The surface covered by the binder was formed by several helices and their adjoining loops in an EF-hand domain-containing protein from Peronosporaceae. It comprised a helical stretch of mostly small side chains, a polar loop containing a glycine, and an aromatic patch, with acidic residues among them. All structures were modeled, and the effects on binding are computed estimates that were not tested by experiment.

Target sequence: MAPKKSTKAQEDGISENEVRALLIGKDGNLTRDFEAVLTRLFISFLEQPTDKSLTLEKLKDFSKICNDGKPFSDEEIKEIQTYFQCDENKGLTLKGFKDMYHTQSSAEPMETWRDMKKLGCVSLSE

Starting minibinder, 88 residues: QSNKQKKKNYLEDLNIRFHYEAEEILKESGFEELIPLVLKIIDKIVEILYKLFLKMPDKFILKQFKLAEKLKDDIIDIIKKYVKKKKQ

Predicted complex (target, then binder):
């Protein structure tokens, strides 16, 4: 019986270097297209359209989609709040959200690719 | 992805940003002749960071990345101060 290696094959044979180039530009910053996708995702998870940060509840809703129904653990939330920009209410800001994905994409771009597919982001050019 | 590969990937990306920022400062300040030397020093710094991070526990990986980022920012600030002093 074959292990679950089909998950990596379902990444369409696209190489890690090809994925990285879609996420991170030549200057090492997020590509314009990826930054736009992240901004759209952030806004879609705001509790109120006028909010400037993701509530803890909305951040957990986000993580459930990316992690097969498993929300961020308390330890993971603590790390996010420690290392990425949050506001006075401990909500993750847009800058924090982008920085979190910049960090993940630099370290493990294939995880970001899987997240984008689970979130319905089938194209990074838009 | 192994944590070793995650650290390698992150530091390679950090090095690209480090190079870009240092090059911009040196070009704008008229010190283009220093770019090869400065980038070589930066490459050595990042290499040392990688060797250090390989010896640290993987549960501190985000702390390691943030410390590396802060070191880059501090060195960039030092370069900015140097070029301002030399232009006067």
């Amino acid at each position: 019986m074959a292990p679950k290696k089909s998950t990596k094959a379902q990444e369409d044979g696209i190489s890690e270097n090809e994925v990285r180039a879609l996420l991170i530009g030549k200057d090492g910053n997020l590509t314009r297209d990826f930054e736009a996708v992240l901004t759209r995702l952030f806004i879609s998870f705001l509790e109120q359209p006028t909010d400037k940060s993701l509530t803890l509840e909305k951040l957990k809703d986000f993580s459930k989609i990316c992690n097969d129904g498993k929300p961020f653990s308390d330890e993971e939330i603590k790390e996010i709040q420690t290392y990425f920009q949050c506001d006075e209410n401990k909500g993750l800001t847009l800058k924090g959200f982008k920085d979190m994905y910049h960090t993940q994409s630099s370290a493990e771009p294939m995880e970001t690719w899987r997240d984008m597919k689970k979130l319905g982001c089938v194209s990074l050019s838009e | 992805q192994s944590n070793k590969q995650k650290k390698k990937n992150y530091l390679e990306d950090l090095n690209i940003r480090f190079h870009y920022e240092a090059e911009e400062i040196l070009k704008e300040s008229g010190f283009e002749e220093l770019i090869p030397l400065v980038l070589k020093i930066i490459d050595k710094i990042v290499e040392i960071l990688y060797k250090l991070f390989l010896k640290m526990p993987d549960k501190f990986i985000l702390k390691q990345f943030k410390l590396a980022e802060k070191l880059k920012d501090d060195i960039i600030d030092i370069i900015k101060k140097y070029v301002k002093k030399k232009k006067q």

Helix 1 of the binder ran along target residues H102 to E108 and reached the loop from I24 to G28. Helix 3 lay against the target's Y83 and F84. Each step introduced one mutation into the binder and was compared with the working design, the best sequence up to that point.

Y10F scored far below the starting design. The tyrosine had rested against target T103, S106 and A107, and with phenylalanine the binder could not be placed reliably. Since only the hydroxyl was removed, a polar tip on the ring may matter here, although no hydrogen bond from it had been identified.

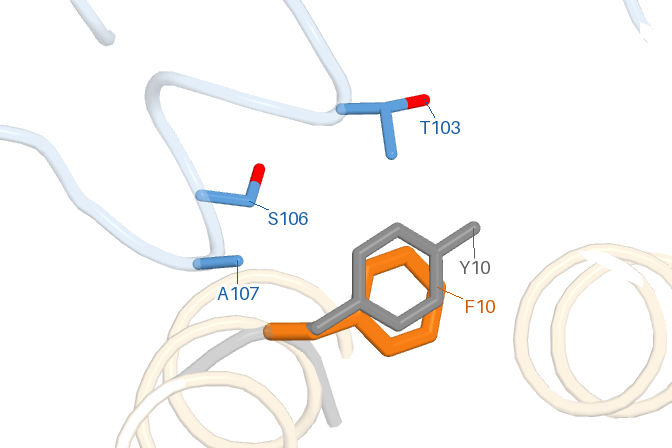
Y10F with target T103, S106 and A107, showing the old side chain in gray, the new one in orange and target residues in blue. Here and below, any dashes link polar atoms that lie close in one sampled model; some don't hold up in repeat predictions, and the text doesn't count them.

F18L came out far behind in the prediction. Binder F18, in helix 1, had no consistent contact with the target, yet the leucine variant gave no well-defined complex. The ring may support the binder's own fold, but the interface contacts did not explain the result.

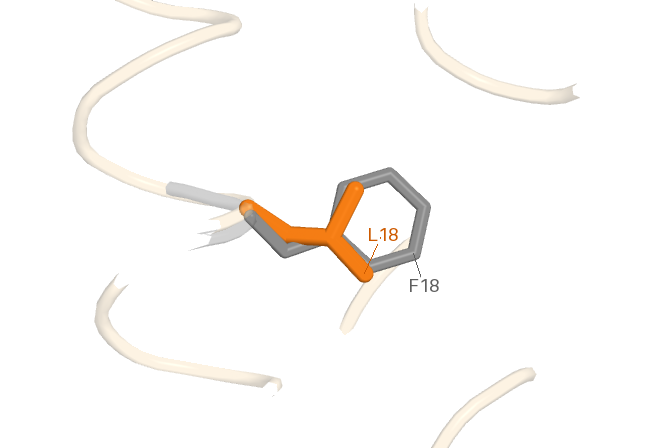
F18L, overlaid on the earlier design's pose, with no target residue near enough to draw.

With I75V, computed binding went down sharply. Binder I75, in helix 3, made no lasting contact with the target, and shortening it by one carbon left the docking uncertain. Looser packing within the binder is one possible cause.

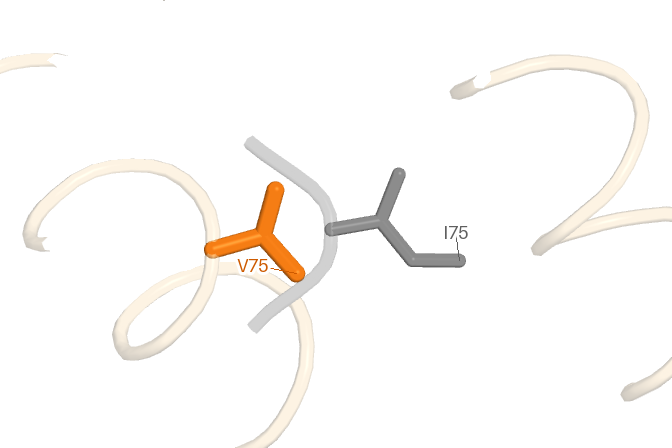
I75V, with no target residue close enough to show.

Q5V left the prediction essentially unchanged and was not kept. The glutamine had only grazed target A107 and the valine made no steady contact, so there seemed to be little to lose.

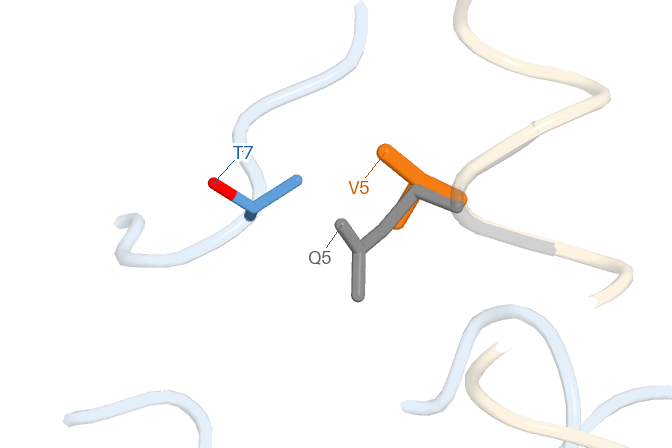
Q5V shown with target T7.

K63I fell far below the working design in predicted binding. The lysine in helix 3 had lain against target Y83, whereas the isoleucine variant had no dependable placement. The flexible carbon chain of lysine can stretch along an aromatic ring while its charge stays in water, an arrangement that a shorter, branched side chain probably could not reproduce.

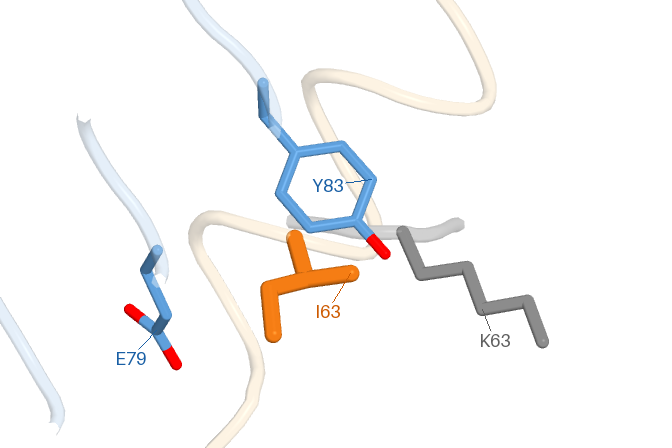
K63I beside target E79 and Y83.

I16N produced a large drop in computed binding. The isoleucine had been in contact with D27 in the target loop, and the asparagine variant could not be docked with confidence. Although its partner was charged, this position appeared to benefit from nonpolar bulk. Asparagine also tends to favor helices less.

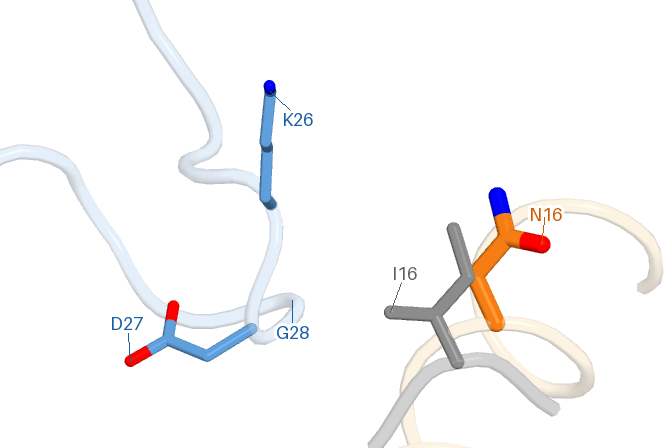
I16N facing target K26, D27 and G28.

R17N scored far below the working design. The arginine had touched target G28 and H102 and formed a hydrogen bond to the G28 backbone. The variant's binding arrangement was unresolved, and asparagine was plausibly too short to span the loop and the neighboring target helix.

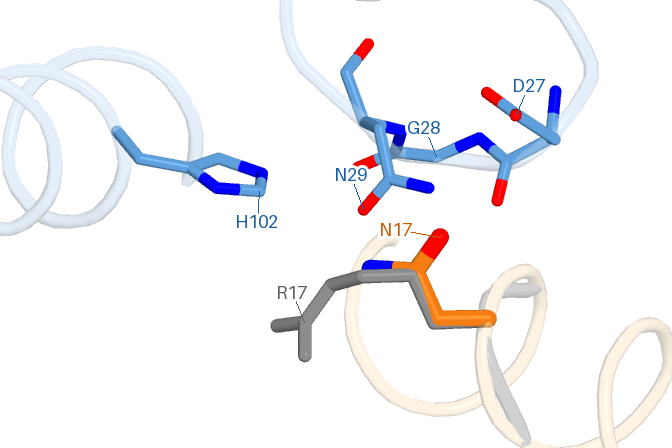
R17N, overlaid on the earlier design's pose, with target D27, G28, N29 and H102.

D13N came out far ahead in the prediction and became the working design. The aspartate had contacted target I24 and S106, with a hydrogen bond to S106. Asparagine kept both interactions with S106 and exchanged the I24 contact for one with G28, including a hydrogen bond to its backbone. Elsewhere, binder Y20 gained contact with target K26, while binder R17 lost its hydrogen bond to target G28 and binder F65 lost contact with target A107. An amide can donate a hydrogen bond to a backbone carbonyl, which a carboxylate cannot, and it is less costly to bury. Either property could underlie the gain.

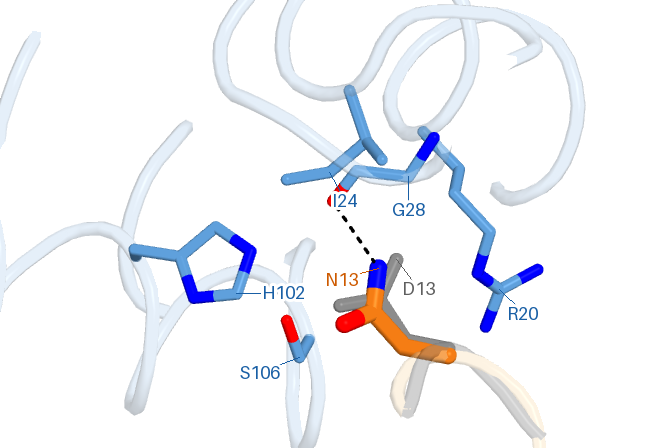
D13N among target R20, I24, G28, H102 and S106.

K59V, made on the D13N background, scored about level with it and was set aside. Both side chains at this binder loop position only brushed target E79. Binder F65 regained contact with target A107, without evident benefit.

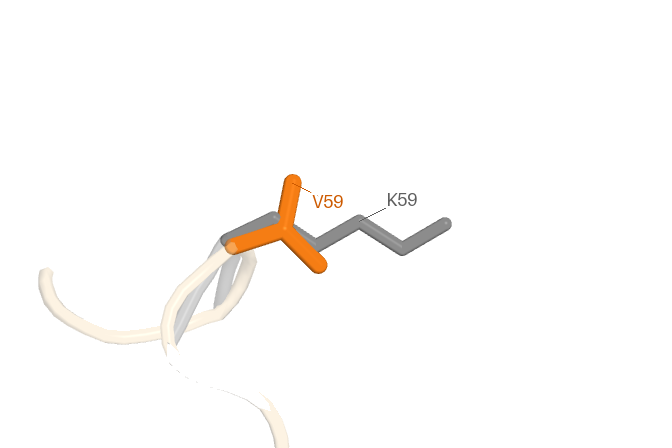
K59V, with no target residue within drawing range.

N13A sent computed binding steeply down. Alanine still touched target S106 but lost the contact with target G28 and the hydrogen bonds to both. Binder Y20 also parted from target K26. A new hydrogen bond from binder R17 to target H102 and renewed contact between binder F65 and target A107 did not compensate. This suggested that the value of asparagine lay in its amide, beyond simply removing a negative charge.

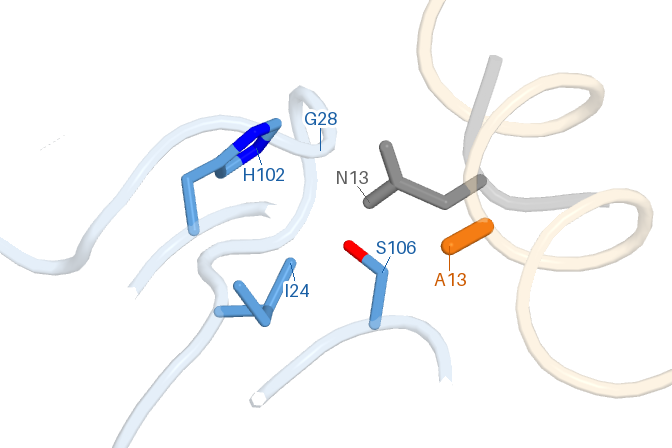
N13A with target I24, G28, H102 and S106.

Y10R finished far behind the working design in the prediction. The tyrosine had been seated on target T103 and S106, and no reliable complex emerged with arginine. Taken with Y10F, this implied that neither a bare ring nor a long, charged side chain could stand in for tyrosine over these small residues.

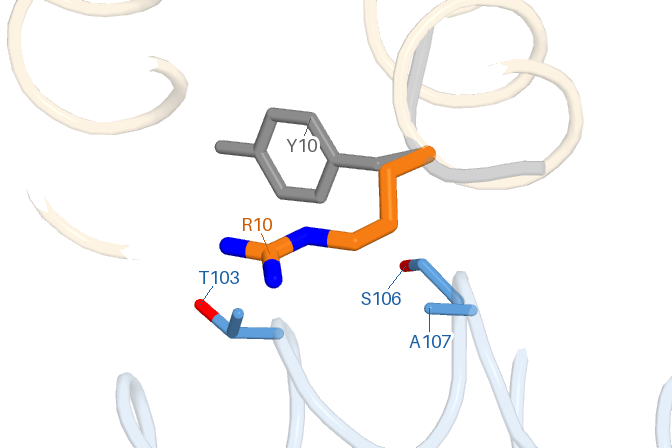
Y10R beside target T103, S106 and A107.

Y20F made no appreciable difference to computed binding, and tyrosine was retained. Phenylalanine lay against target K26 and D27 just as tyrosine had, so the hydroxyl appeared dispensable at this binder position.

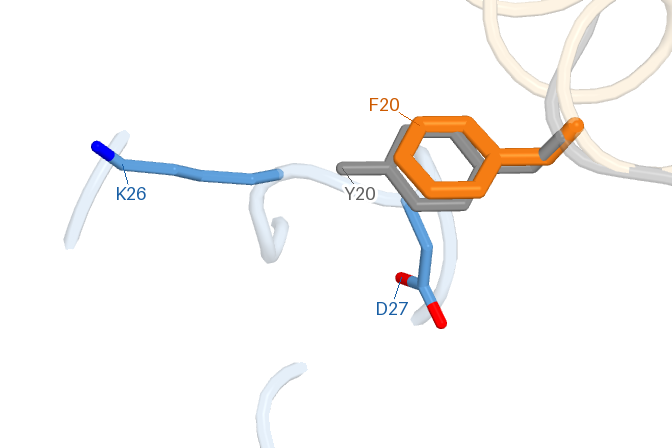
Y20F next to target K26 and D27.

K59E scored on a par with the working design and was not adopted. Like the lysine, the glutamate made only glancing contact with target E79. That reversing the charge mattered so little argued against an important electrostatic pairing between the two positions.

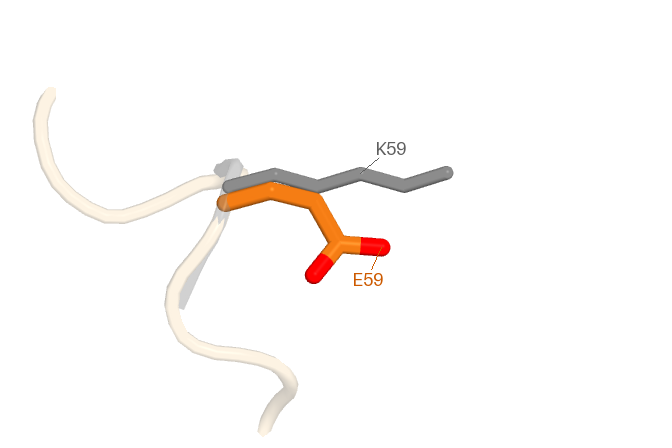
K59E, with no target residue near enough to appear.

With N13R, the design came out far behind in the prediction. Asparagine had hydrogen-bonded to target G28 and S106, whereas the arginine variant could not be positioned with any certainty. The space between the target's loop and helix was probably too tight for it, and nearby target R20 may have repelled the added charge.

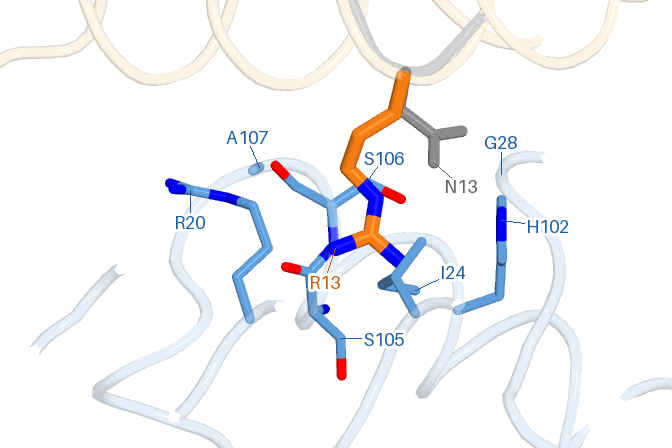
N13R, overlaid on the earlier design's pose, among target R20, I24, G28, H102, S105, S106 and A107.

Y20H left computed binding about where it was and was not carried forward. Histidine kept the contact with target D27 but gave up the one with K26, which therefore seemed to contribute little.

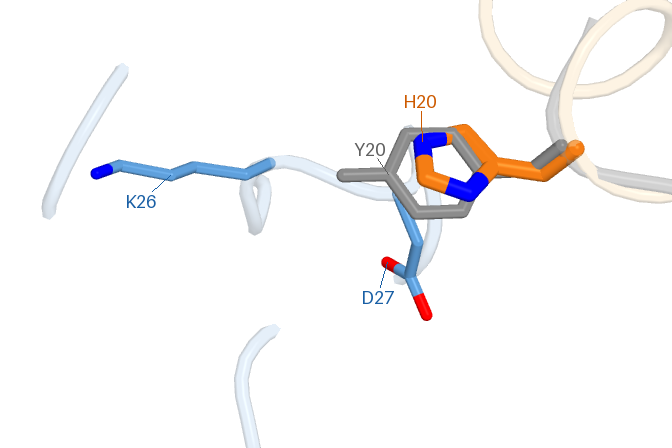
Y20H with target K26 and D27.

K6Y scored below the working design. Tyrosine preserved the contacts with target A107 and E108 but could not form the lysine's salt bridge to E108. Binder Y10 also lost contact with target S106, and binder K66 lost both its hydrogen bond to the target Y83 backbone and its contact with F84. The charge pair may thus have helped to hold both helices in position.

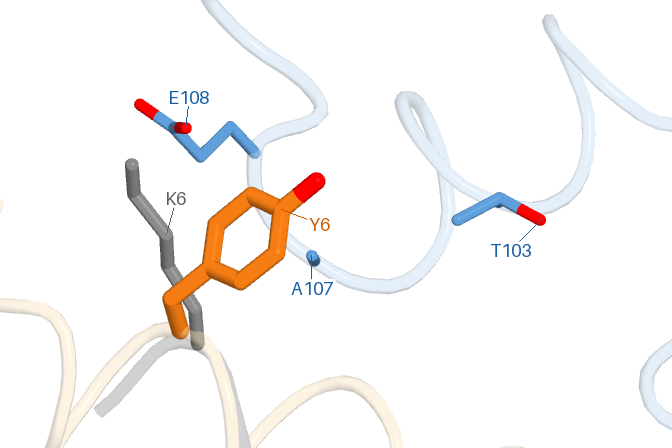
K6Y near target T103, A107 and E108.

Computed binding went down with R17H. Histidine stayed against target G28 and formed a hydrogen bond to N29, but no longer reached H102. Binder Y10 gained a backbone-to-backbone hydrogen bond with target S106, and binder Y10 and F65 both picked up target A107. In exchange, binder I16, Y20 and F65 lost contact with target D27, K26 and T103, respectively. As with R17N, the result was consistent with a need for the length of arginine, and perhaps its charge.

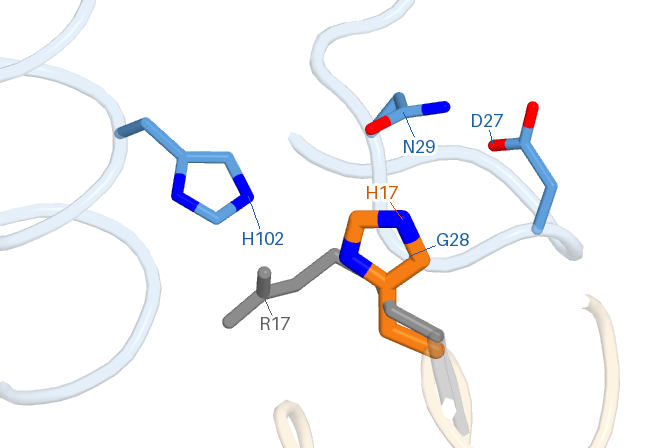
R17H facing target D27, G28, N29 and H102.

E69D came out ahead in the prediction and joined D13N in the working design. Neither glutamate nor aspartate at this helix 3 position made a persistent contact with the target. The mutation shortened the side chain while keeping its charge, and the contacts offered no explanation for the gain.

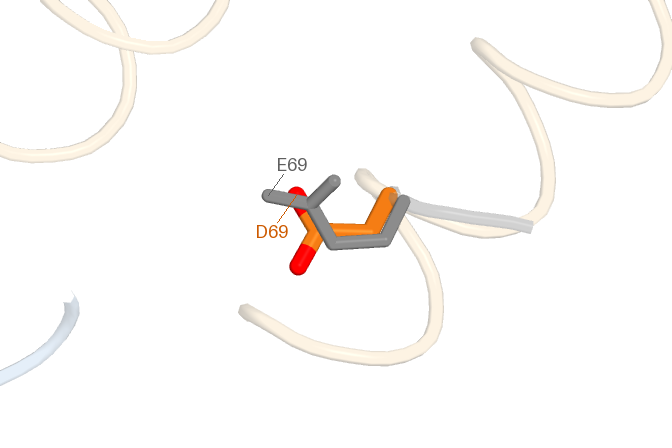
E69D, with no target residue close enough to draw.

F31D scored about the same as the working design and was left out. This binder loop position had no regular contact with the target before or after, which may be why it tolerated a change from an aromatic ring to a small acid.

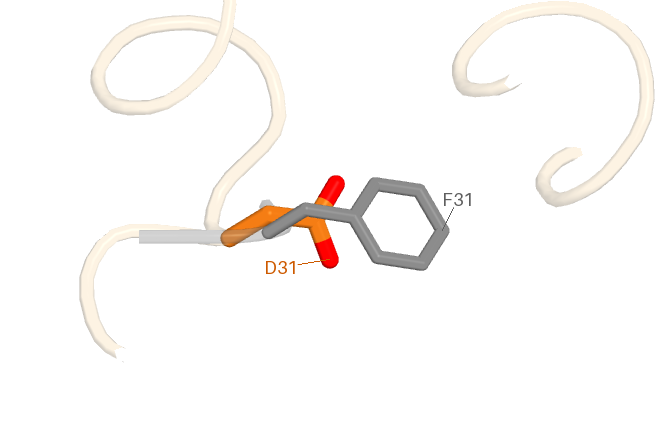
F31D, with no target residue near enough to show.

The best design overall was D13N+E69D, which scored far above the starting design in predicted binding and had a confidently modeled interface.

Final sequence: QSNKQKKKNYLENLNIRFHYEAEEILKESGFEELIPLVLKIIDKIVEILYKLFLKMPDKFILKQFKLADKLKDDIIDIIKKYVKKKKQ

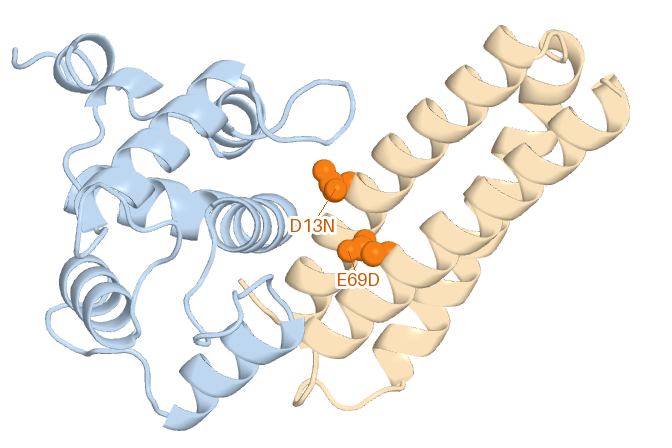
The final complex, with the target in pale blue, the binder in pale orange and the side chains of D13N+E69D as orange spheres.

For this target, the predictions favored a compact, neutral hydrogen-bonding side chain at binder position 13, where asparagine fitted between target G28 and S106 and far outscored aspartate, alanine and arginine. Around it on helix 1, they favored a positive charge at position 6 opposite target E108, tyrosine at 10 over target T103 and S106, nonpolar isoleucine at 16 against target D27, and the reach of arginine at 17 across target G28 and H102. On helix 3, lysine was preferred to isoleucine at position 63, beside target Y83. Binder L62 and K66 also covered target Y83 and F84, binder N9 and F65 met target A107, and binder Q1 hydrogen-bonded to target E16, although none of these was varied.

Binder position 20 accepted each aromatic ring tried, and positions 5, 31 and 59 were indifferent to the substitutions made. Away from the contacts, the predictions preferred aspartate to glutamate at position 69 and disfavored trimming binder F18 or I75. At the interface, they weighed against removing the hydroxyl of binder Y10, shortening binder R17, breaking the salt bridge to target E108, or placing a charge at binder position 13.